User: A tryptophan sits among the arginines of a helical stretch in my target, a polymerase beta nucleotidyltransferase domain-containing protein from Chloroflexota.

The target is: MKTALHLTPAELEVYRRAALVPVKRARSEIRARRLRAWRAARKAAKILKTEFGAKRVAVFGSLIHPALFHEKSDIDLAVWGLDGRTYFKAVSVLLDIDPVISVDLVAMEDARPALRKRIADCGM

The starting minibinder is: SEEESEELKELLLNFGYIEFDDDEDVDNPVSFKMIEAIEADVVEVLRIIDAIEEEEDEEALKRNFQKLDETMSQIDVYEAKFEERMAKAQQ

In silico complex, binder last:
């Protein structure tokens, strides 16, 4: 019968590697979510440009900053060239972009008043 | 006003952003092929991890850990290229 005191260096290495498996799984699941999010963001940008007439679409936030991306991170998109009615229709369509990952869509022409108010509320 | 427009512009420049091009085949920092290659390896890593968690044979575990290390190294290489392309595209 083999005990821990009789394990070879190779056997001990297997045990050490096994202890790291949960960390490697978590890292890999975040990687998978980020790649899925990029796929969804590309699809969303195409829909915005081809179906809703957006002039420009950009991604920002945690999707472009991998150190900030985590297992529940979503997609931040900025869009130019949509009016208010078209914007709400676009948001509705993008709800179905991915069953797990959501898009936060910021219409840049209309966002300035809301962003300005949030900045003012923060102590300006 | 011009001050408000400049403030919003400054916020985007400070946080960074990547603009999507109309021609998705030209200068696209996130190509379908790059995404597909990295995704395939990530799926393989998760499959190998599942196999490791159910494996009792020492020699099979050694093979699985070797394959895991190799696949994760490939992902690291592709991710470095992906991040380099994103950094060049970021505004």
């Amino acid at each position: 019968m083999k005990t821990a005191l009789h394990l070879t260096p190779a056997e001990l290495e297997v045990y050490r590697r096994a202890a790291l498996v949960p960390v490697k799984r978590a890292r890999s699941e975040i990687r998978a979510r980020r790649l899925r999010a990029w796929r969804a963001a590309r699809k969303a940008a195409k829909i915005l440009k081809t179906e809703f007439g957006a002039k420009r679409v950009a991604v920002f936030g945690s999707l472009i900053h991998p150190a900030l991306f985590h297992e529940k991170s979503d997609i931040d998109l900025a869009v130019w060239g949509l009016d208010g009615r078209t914007y709400f229709k676009a948001v509705s369509v993008l709800l179905d972009i991915d069953p797990v990952i959501s898009v936060d869509l910021v219409a840049m022409e209309d966002a300035r008043p809301a962003l300005r108010k949030r900045i003012a509320d923060c102590g300006m | 006003s011009e001050e408000e427009s400049e403030e919003l512009k400054e916020l985007l420049l400070n946080f960074g952003y990547i603009e999507f091009d109309d021609d998705e085949d030209v200068d696209n920092p996130v190509s379908f092929k790059m995404i597909e290659a990295i995704e395939a390896d990530v799926v393989e890593v998760l499959r190998i991890i599942d196999a490791i968690e159910e494996e009792e044979d020492e020699e099979a575990l050694k093979r699985n850990f070797q394959k895991l290390d190799e696949t994760m190294s490939q992902i690291d290489v592709y991710e470095a290229k992906f991040e380099e392309r994103m950094a060049k595209a970021q505004q």

How do they meet?

Expert: Binder Phe20, Val30, Ile35, Phe82 and Met86 gather around that tryptophan, Trp38. The binder's first helix covers a hydrophobic patch, the following loop pairs with a target strand, and helices 2 and 3 follow the arginine-rich stretch. All structures and outcomes here are computed, and none of these binders has been made or assayed.

User: What happens with Glu4→Lys and Gln66→Ala?

Expert: The variant ranks far lower. The old residues only graze target Arg112 and Arg17, respectively. Lys4 rests against target Ala111, Ala66 has no lasting contact, and the binder shifts, losing Val30's backbone hydrogen bond to target Arg42. The starting sequence remains our working design.

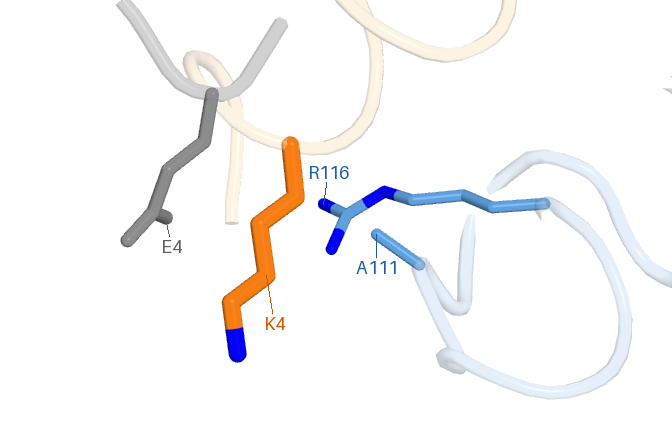
Glu4→Lys is shown with the old side chain gray, the new one orange, and target Ala111 and Arg116 blue. Dashes in these pictures mark polar contacts in a single prediction; some don't hold up in repeat predictions, and the text doesn't count them.

User: And Glu7→Thr, Ser31→Glu and Leu68→Arg?

Expert: This ranks worse. In helix 3, Arg68 presses against target Lys24, which leucine hardly reaches, so repulsion may contribute. Thr7 skims target Arg116, Glu31 loses serine's faint contact with target Arg42, and binder Phe20 and Val30 leave Trp38.

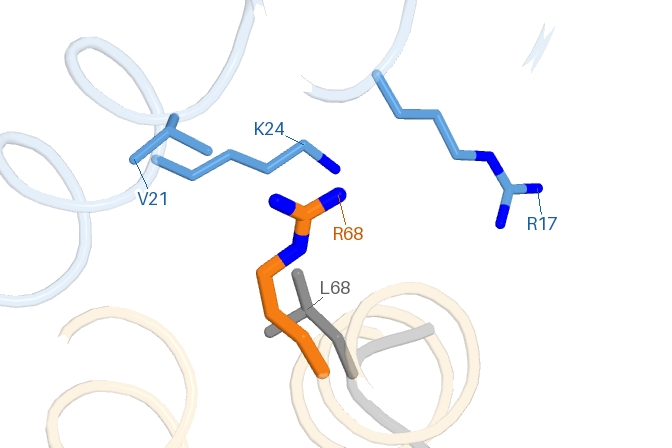
Leu68→Arg appears with target Arg17, Val21 and Lys24.

User: What about Glu19→Lys with Asp50→Gln?

Expert: The modelled interaction gets weaker. Loop residue Glu19 loses its salt bridge to target Arg56, leaving like charges together, and Asp50 in helix 2 loses its bridge to target Arg25. Either loss could matter.

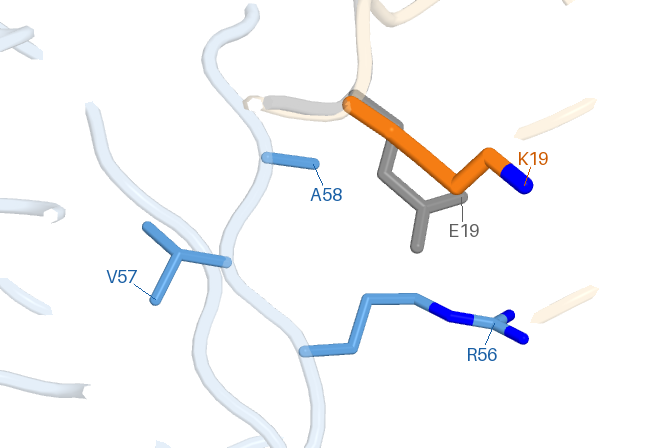
Glu19→Lys is drawn with target Arg56, Val57 and Ala58.

User: How do Ile35→Pro, Leu68→Phe and Phe82→Tyr fare?

Expert: They rank far worse, with no reliable binding arrangement. Ile35 and Phe82 both lie against target Trp38 in the working design. Proline lacks a backbone amide hydrogen and may disturb helix 2, though its effect is not isolated.

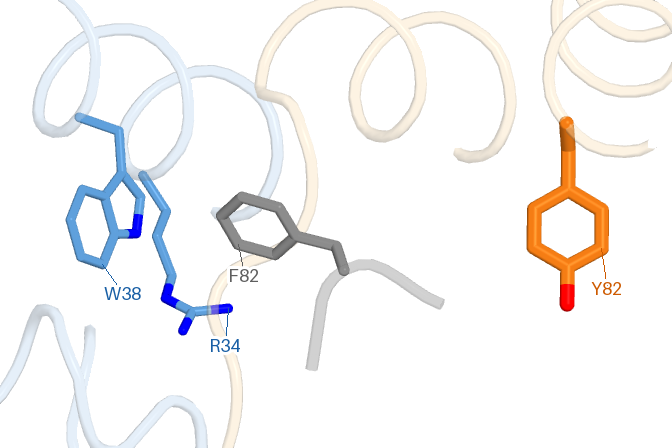
Phe82→Tyr is overlaid on the working design's pose, with target Arg34 and Trp38.

User: What of Phe65→Val and Glu83→Leu, in helix 3?

Expert: The pair is computed to be strongly unfavorable, and the binder's placement becomes uncertain. Valine may be too short to replace phenylalanine against target Arg17, Ala18 and Val21, while leucine cannot keep Glu83's salt bridge to target Arg34.

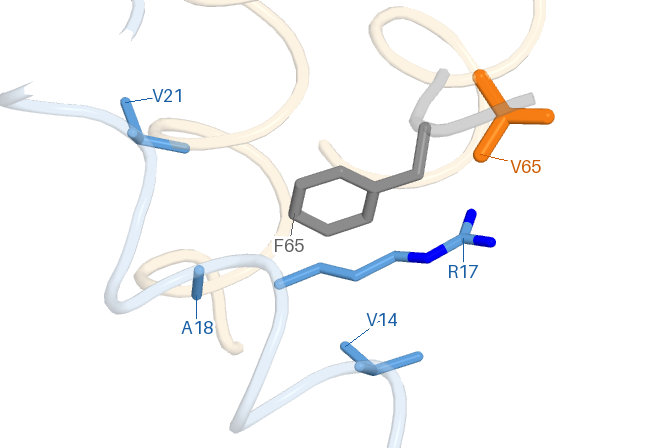
Phe65→Val is overlaid on the working design's pose, with target Val14, Arg17, Ala18 and Val21.

User: And Leu11→Phe with Glu83→Gln?

Expert: That ranks lower. In helix 1, position 11 trades target Leu115 for Phe60 and Ile119. Gln83 gives up the bridge to target Arg34 and merely brushes Pro66. The new packing may not repay those losses.

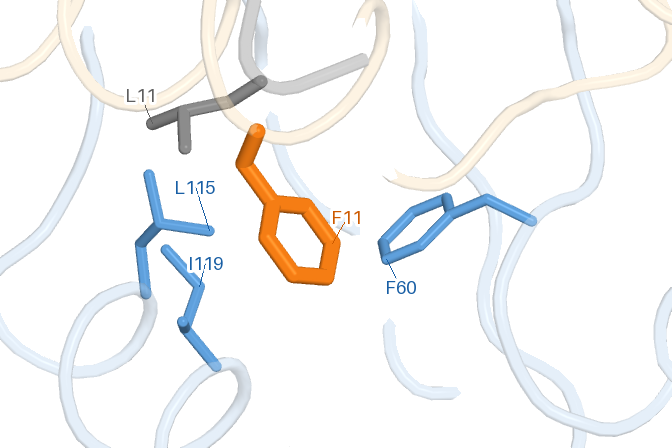
Leu11→Phe appears with target Phe60, Leu115 and Ile119.

User: What do Leu8→Ile and Ile35→Pro do?

Expert: They rank far lower, and no dependable complex emerges. Leu8 normally meets target Met108 and Leu115. Isoleucine branches closer to the backbone and may fit differently, while proline again could distort the helix beside target Trp38.

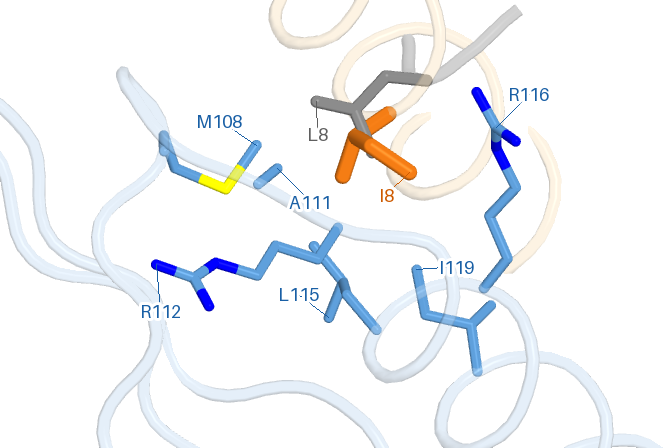
Leu8→Ile is shown with target residues including Met108, Leu115 and Ile119.

User: How about Leu46→Lys, Asp76→Glu and Met86→Trp?

Expert: The modelled interaction gets much weaker. The original residues contact target Ser28, Arg31 and Trp38, respectively. Added positive charge near a basic surface, or crowding at Trp38, might be responsible, but there is no trustworthy pose to check.

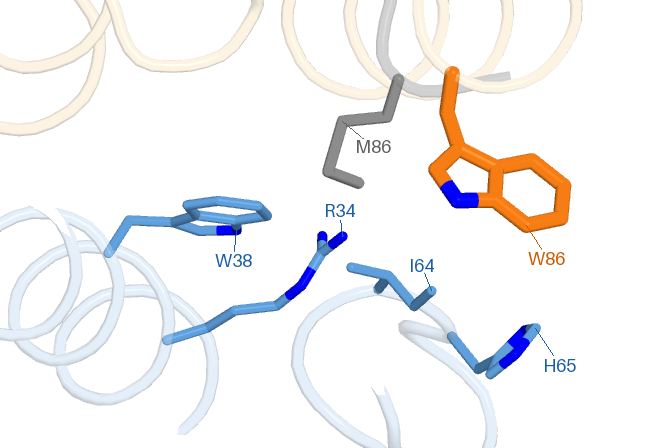
Met86→Trp is drawn with target Arg34, Trp38, Ile64 and His65.

User: And Glu4→Leu with Glu83→Gln?

Expert: This ranks far worse, without a clear binding mode. Glutamine again removes the charge facing target Arg34, but Glu4 only grazes target Arg112, so the contacts do not explain so large a drop.

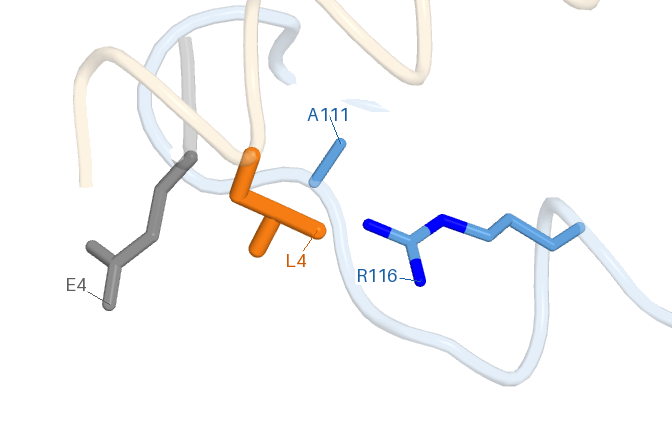
Glu4→Leu appears with target Ala111 and Arg116.

User: What about Leu8→Ile with Glu79→Lys?

Expert: It is computed to be highly unfavorable, and the binder cannot be placed reliably. Glu79 in helix 3 forms a salt bridge with target Arg31, which lysine would probably repel. Both variants containing Ile8 fare badly, however, so that substitution is also suspect.

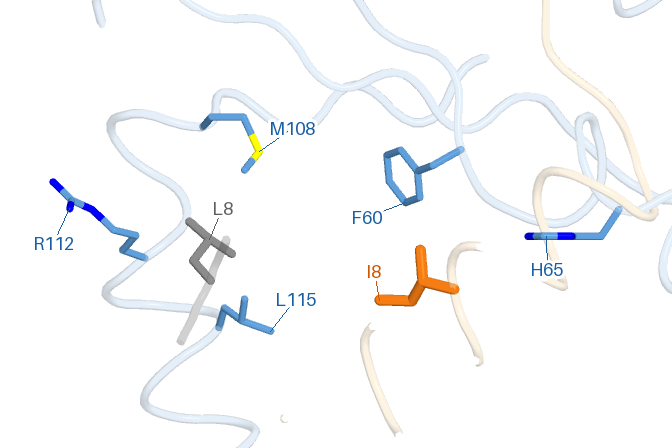
Leu8→Ile is overlaid on the working design's pose, with target residues including Phe60, Met108 and Leu115.

User: And Glu4→Ile with Lys62→Ala?

Expert: The ranking is about unchanged, so the working design stays. Ile4 finds no steady partner, and Ala62 keeps little of lysine's packing against target Val14, suggesting that contact is dispensable.

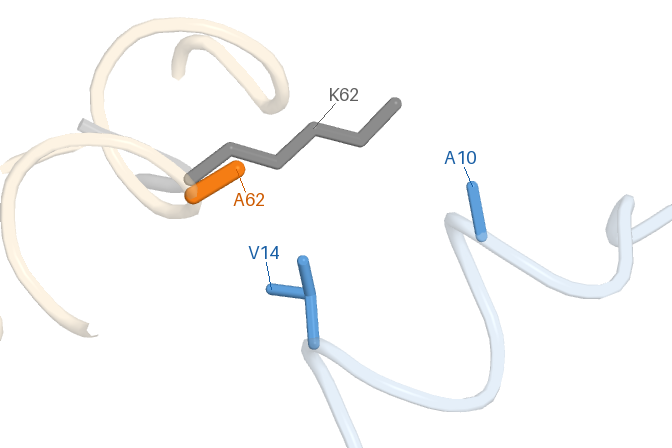
Lys62→Ala is shown with target Ala10 and Val14.

User: How do Phe32→Trp and Phe65→Leu fare?

Expert: The variant ranks higher and becomes the working design. In helix 2, the larger Trp32 keeps target Arg39 and adds Arg42, plausibly because broad aromatic rings suit arginine. Leu65 retains target Arg17 and Ala18, trades Val21 for Val14, and gains a backbone hydrogen bond to Arg17. Binder Ile52 now covers Val21. Either substitution could supply the gain.

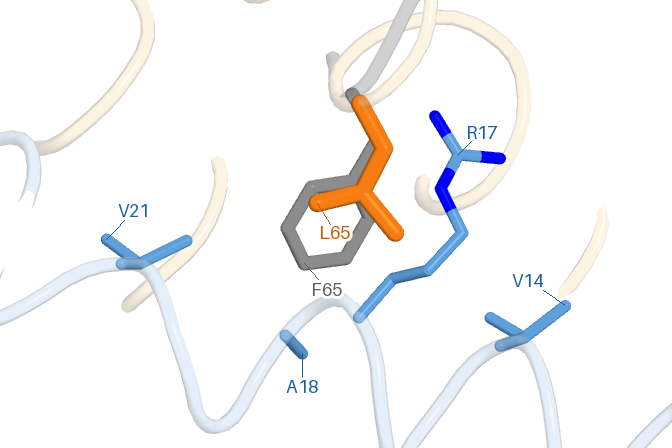
Phe65→Leu appears with target Val14, Arg17, Ala18 and Val21.

User: What of Glu4→Asp, Val45→Leu and Ile52→Phe?

Expert: They rank far below the working design. Asp4 gains a salt bridge to target Arg112, and position 45 still only skims target Ser28. Phe52 keeps target Val21 and adds Ala18, but binder Leu65 loses Ala18 and Leu61 loses target Val14. The ring may be crowding helix 3 away.

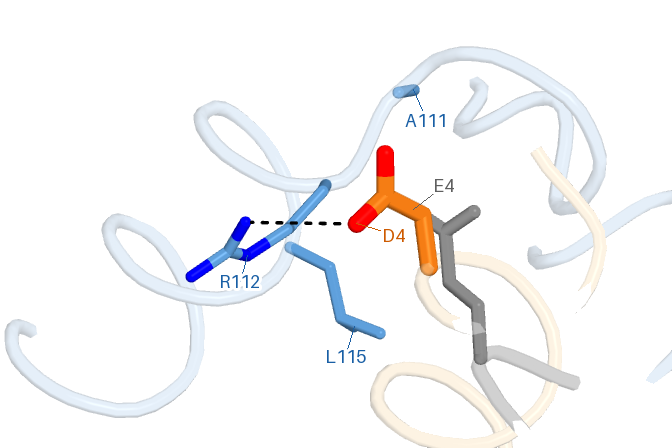
Glu4→Asp is drawn with target Ala111, Arg112 and Leu115.

User: And Glu4→Ile, Glu36→Asp and Leu46→Phe?

Expert: The modelled interaction gets stronger, and all three join the working design. Ile4 settles against target Ala111. In helix 2, Asp36 turns a marginal contact with target Arg39 into a salt bridge, while Phe46 extends leucine's packing from target Ser28 to Glu29 as well. Ile4 also appears in an earlier neutral pair, hinting that the helix 2 changes matter more.

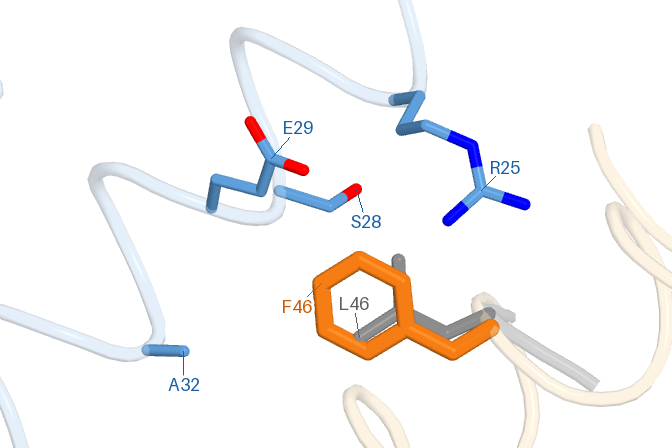
Leu46→Phe is shown with target Arg25, Ser28, Glu29 and Ala32.

User: What do Glu58→Ala and Gln66→Asp do in helix 3?

Expert: They rank about the same and are not kept. Ala58 removes a like charge near target Glu11 and rests against it and Tyr15, while Asp66 forms a salt bridge with target Arg17. These contacts look helpful and leave the flat result unexplained.

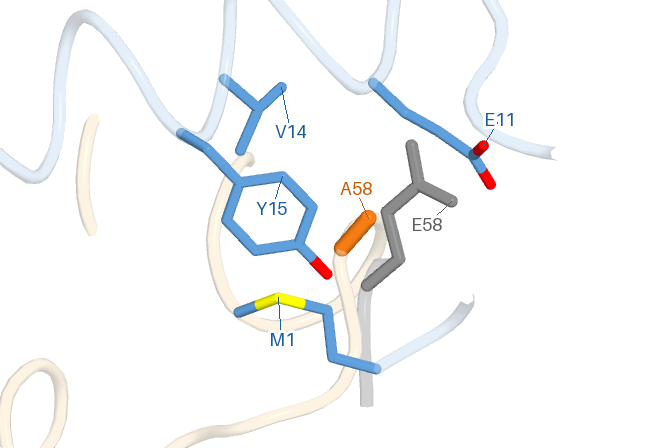
Glu58→Ala appears with target Met1, Glu11, Val14 and Tyr15.

User: How about Leu11→Tyr, Ile49→Lys and Glu70→Ala?

Expert: That ranks far worse. Tyr11 reaches target Phe60, Ile119 and Cys122, whereas the working design's leucine has no steady partner, and position 70 stays out of contact. Lys49 loses isoleucine's packing against target Val21 and Arg25. The binder shifts, taking Trp32 and Ile35 off target Trp38, perhaps because lysine suits that basic stretch poorly.

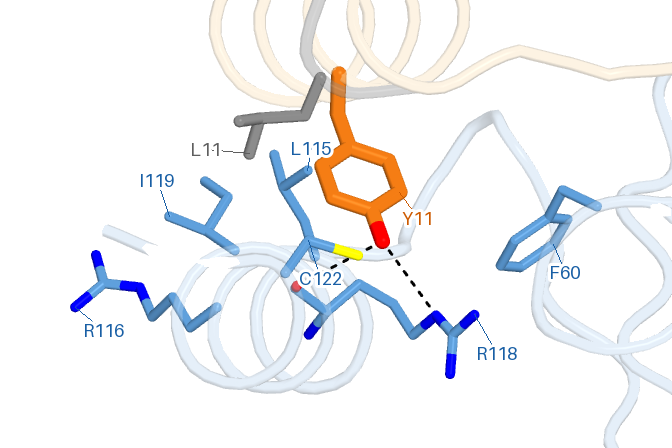
Leu11→Tyr is drawn with target residues including Phe60, Ile119 and Cys122.

User: Which design ranks best overall?

Expert: The one carrying Glu4→Ile, Phe32→Trp, Glu36→Asp, Leu46→Phe and Phe65→Leu, which ranks better than the start and has a confidently predicted interface.

Its sequence is: SEEISEELKELLLNFGYIEFDDDEDVDNPVSWKMIDAIEADVVEVFRIIDAIEEEEDEEALKRNLQKLDETMSQIDVYEAKFEERMAKAQQ

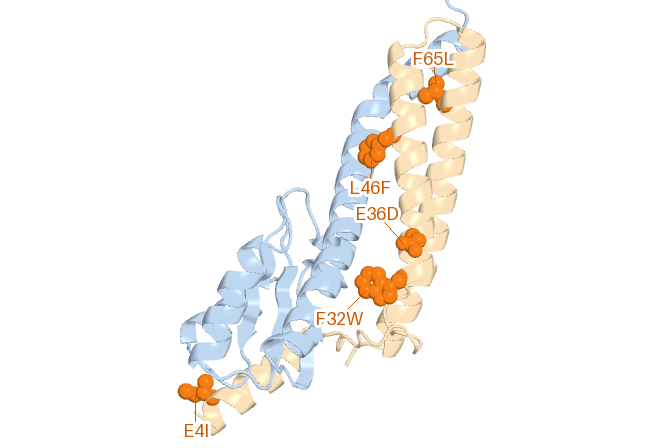
The whole complex shows the target in pale blue and the binder in pale orange, with substituted side chains as orange spheres.

User: What does this target want from a binder?

Expert: The predictions favor hydrophobic cover for target Trp38, supplied by binder Phe20, Val30, Trp32, Ile35, Phe82 and Met86. The best design also retains backbone pairing from Ile18 and Phe20 to target Val59 and Val57, and packing from Leu8 and Leu12 in helix 1.

They also favor acids facing the target's basic residues: binder Glu19 with Arg56, Asp36 with Arg39, Asp50 with Arg25, Asp76 and Glu79 with Arg31, and Glu83 with Arg34. Alongside these, binder Phe46 offers an aromatic face, and Ile49, Ile52 and Leu65 offer medium-sized aliphatic side chains.

They disfavor positive charges at binder positions 19, 46, 49, 68 and 79, proline at 35, an uncharged residue at 83, aromatic rings at 11 or 52, and branching near the backbone at 8 or 65. Every variant combines substitutions, so each single-position preference remains an inference.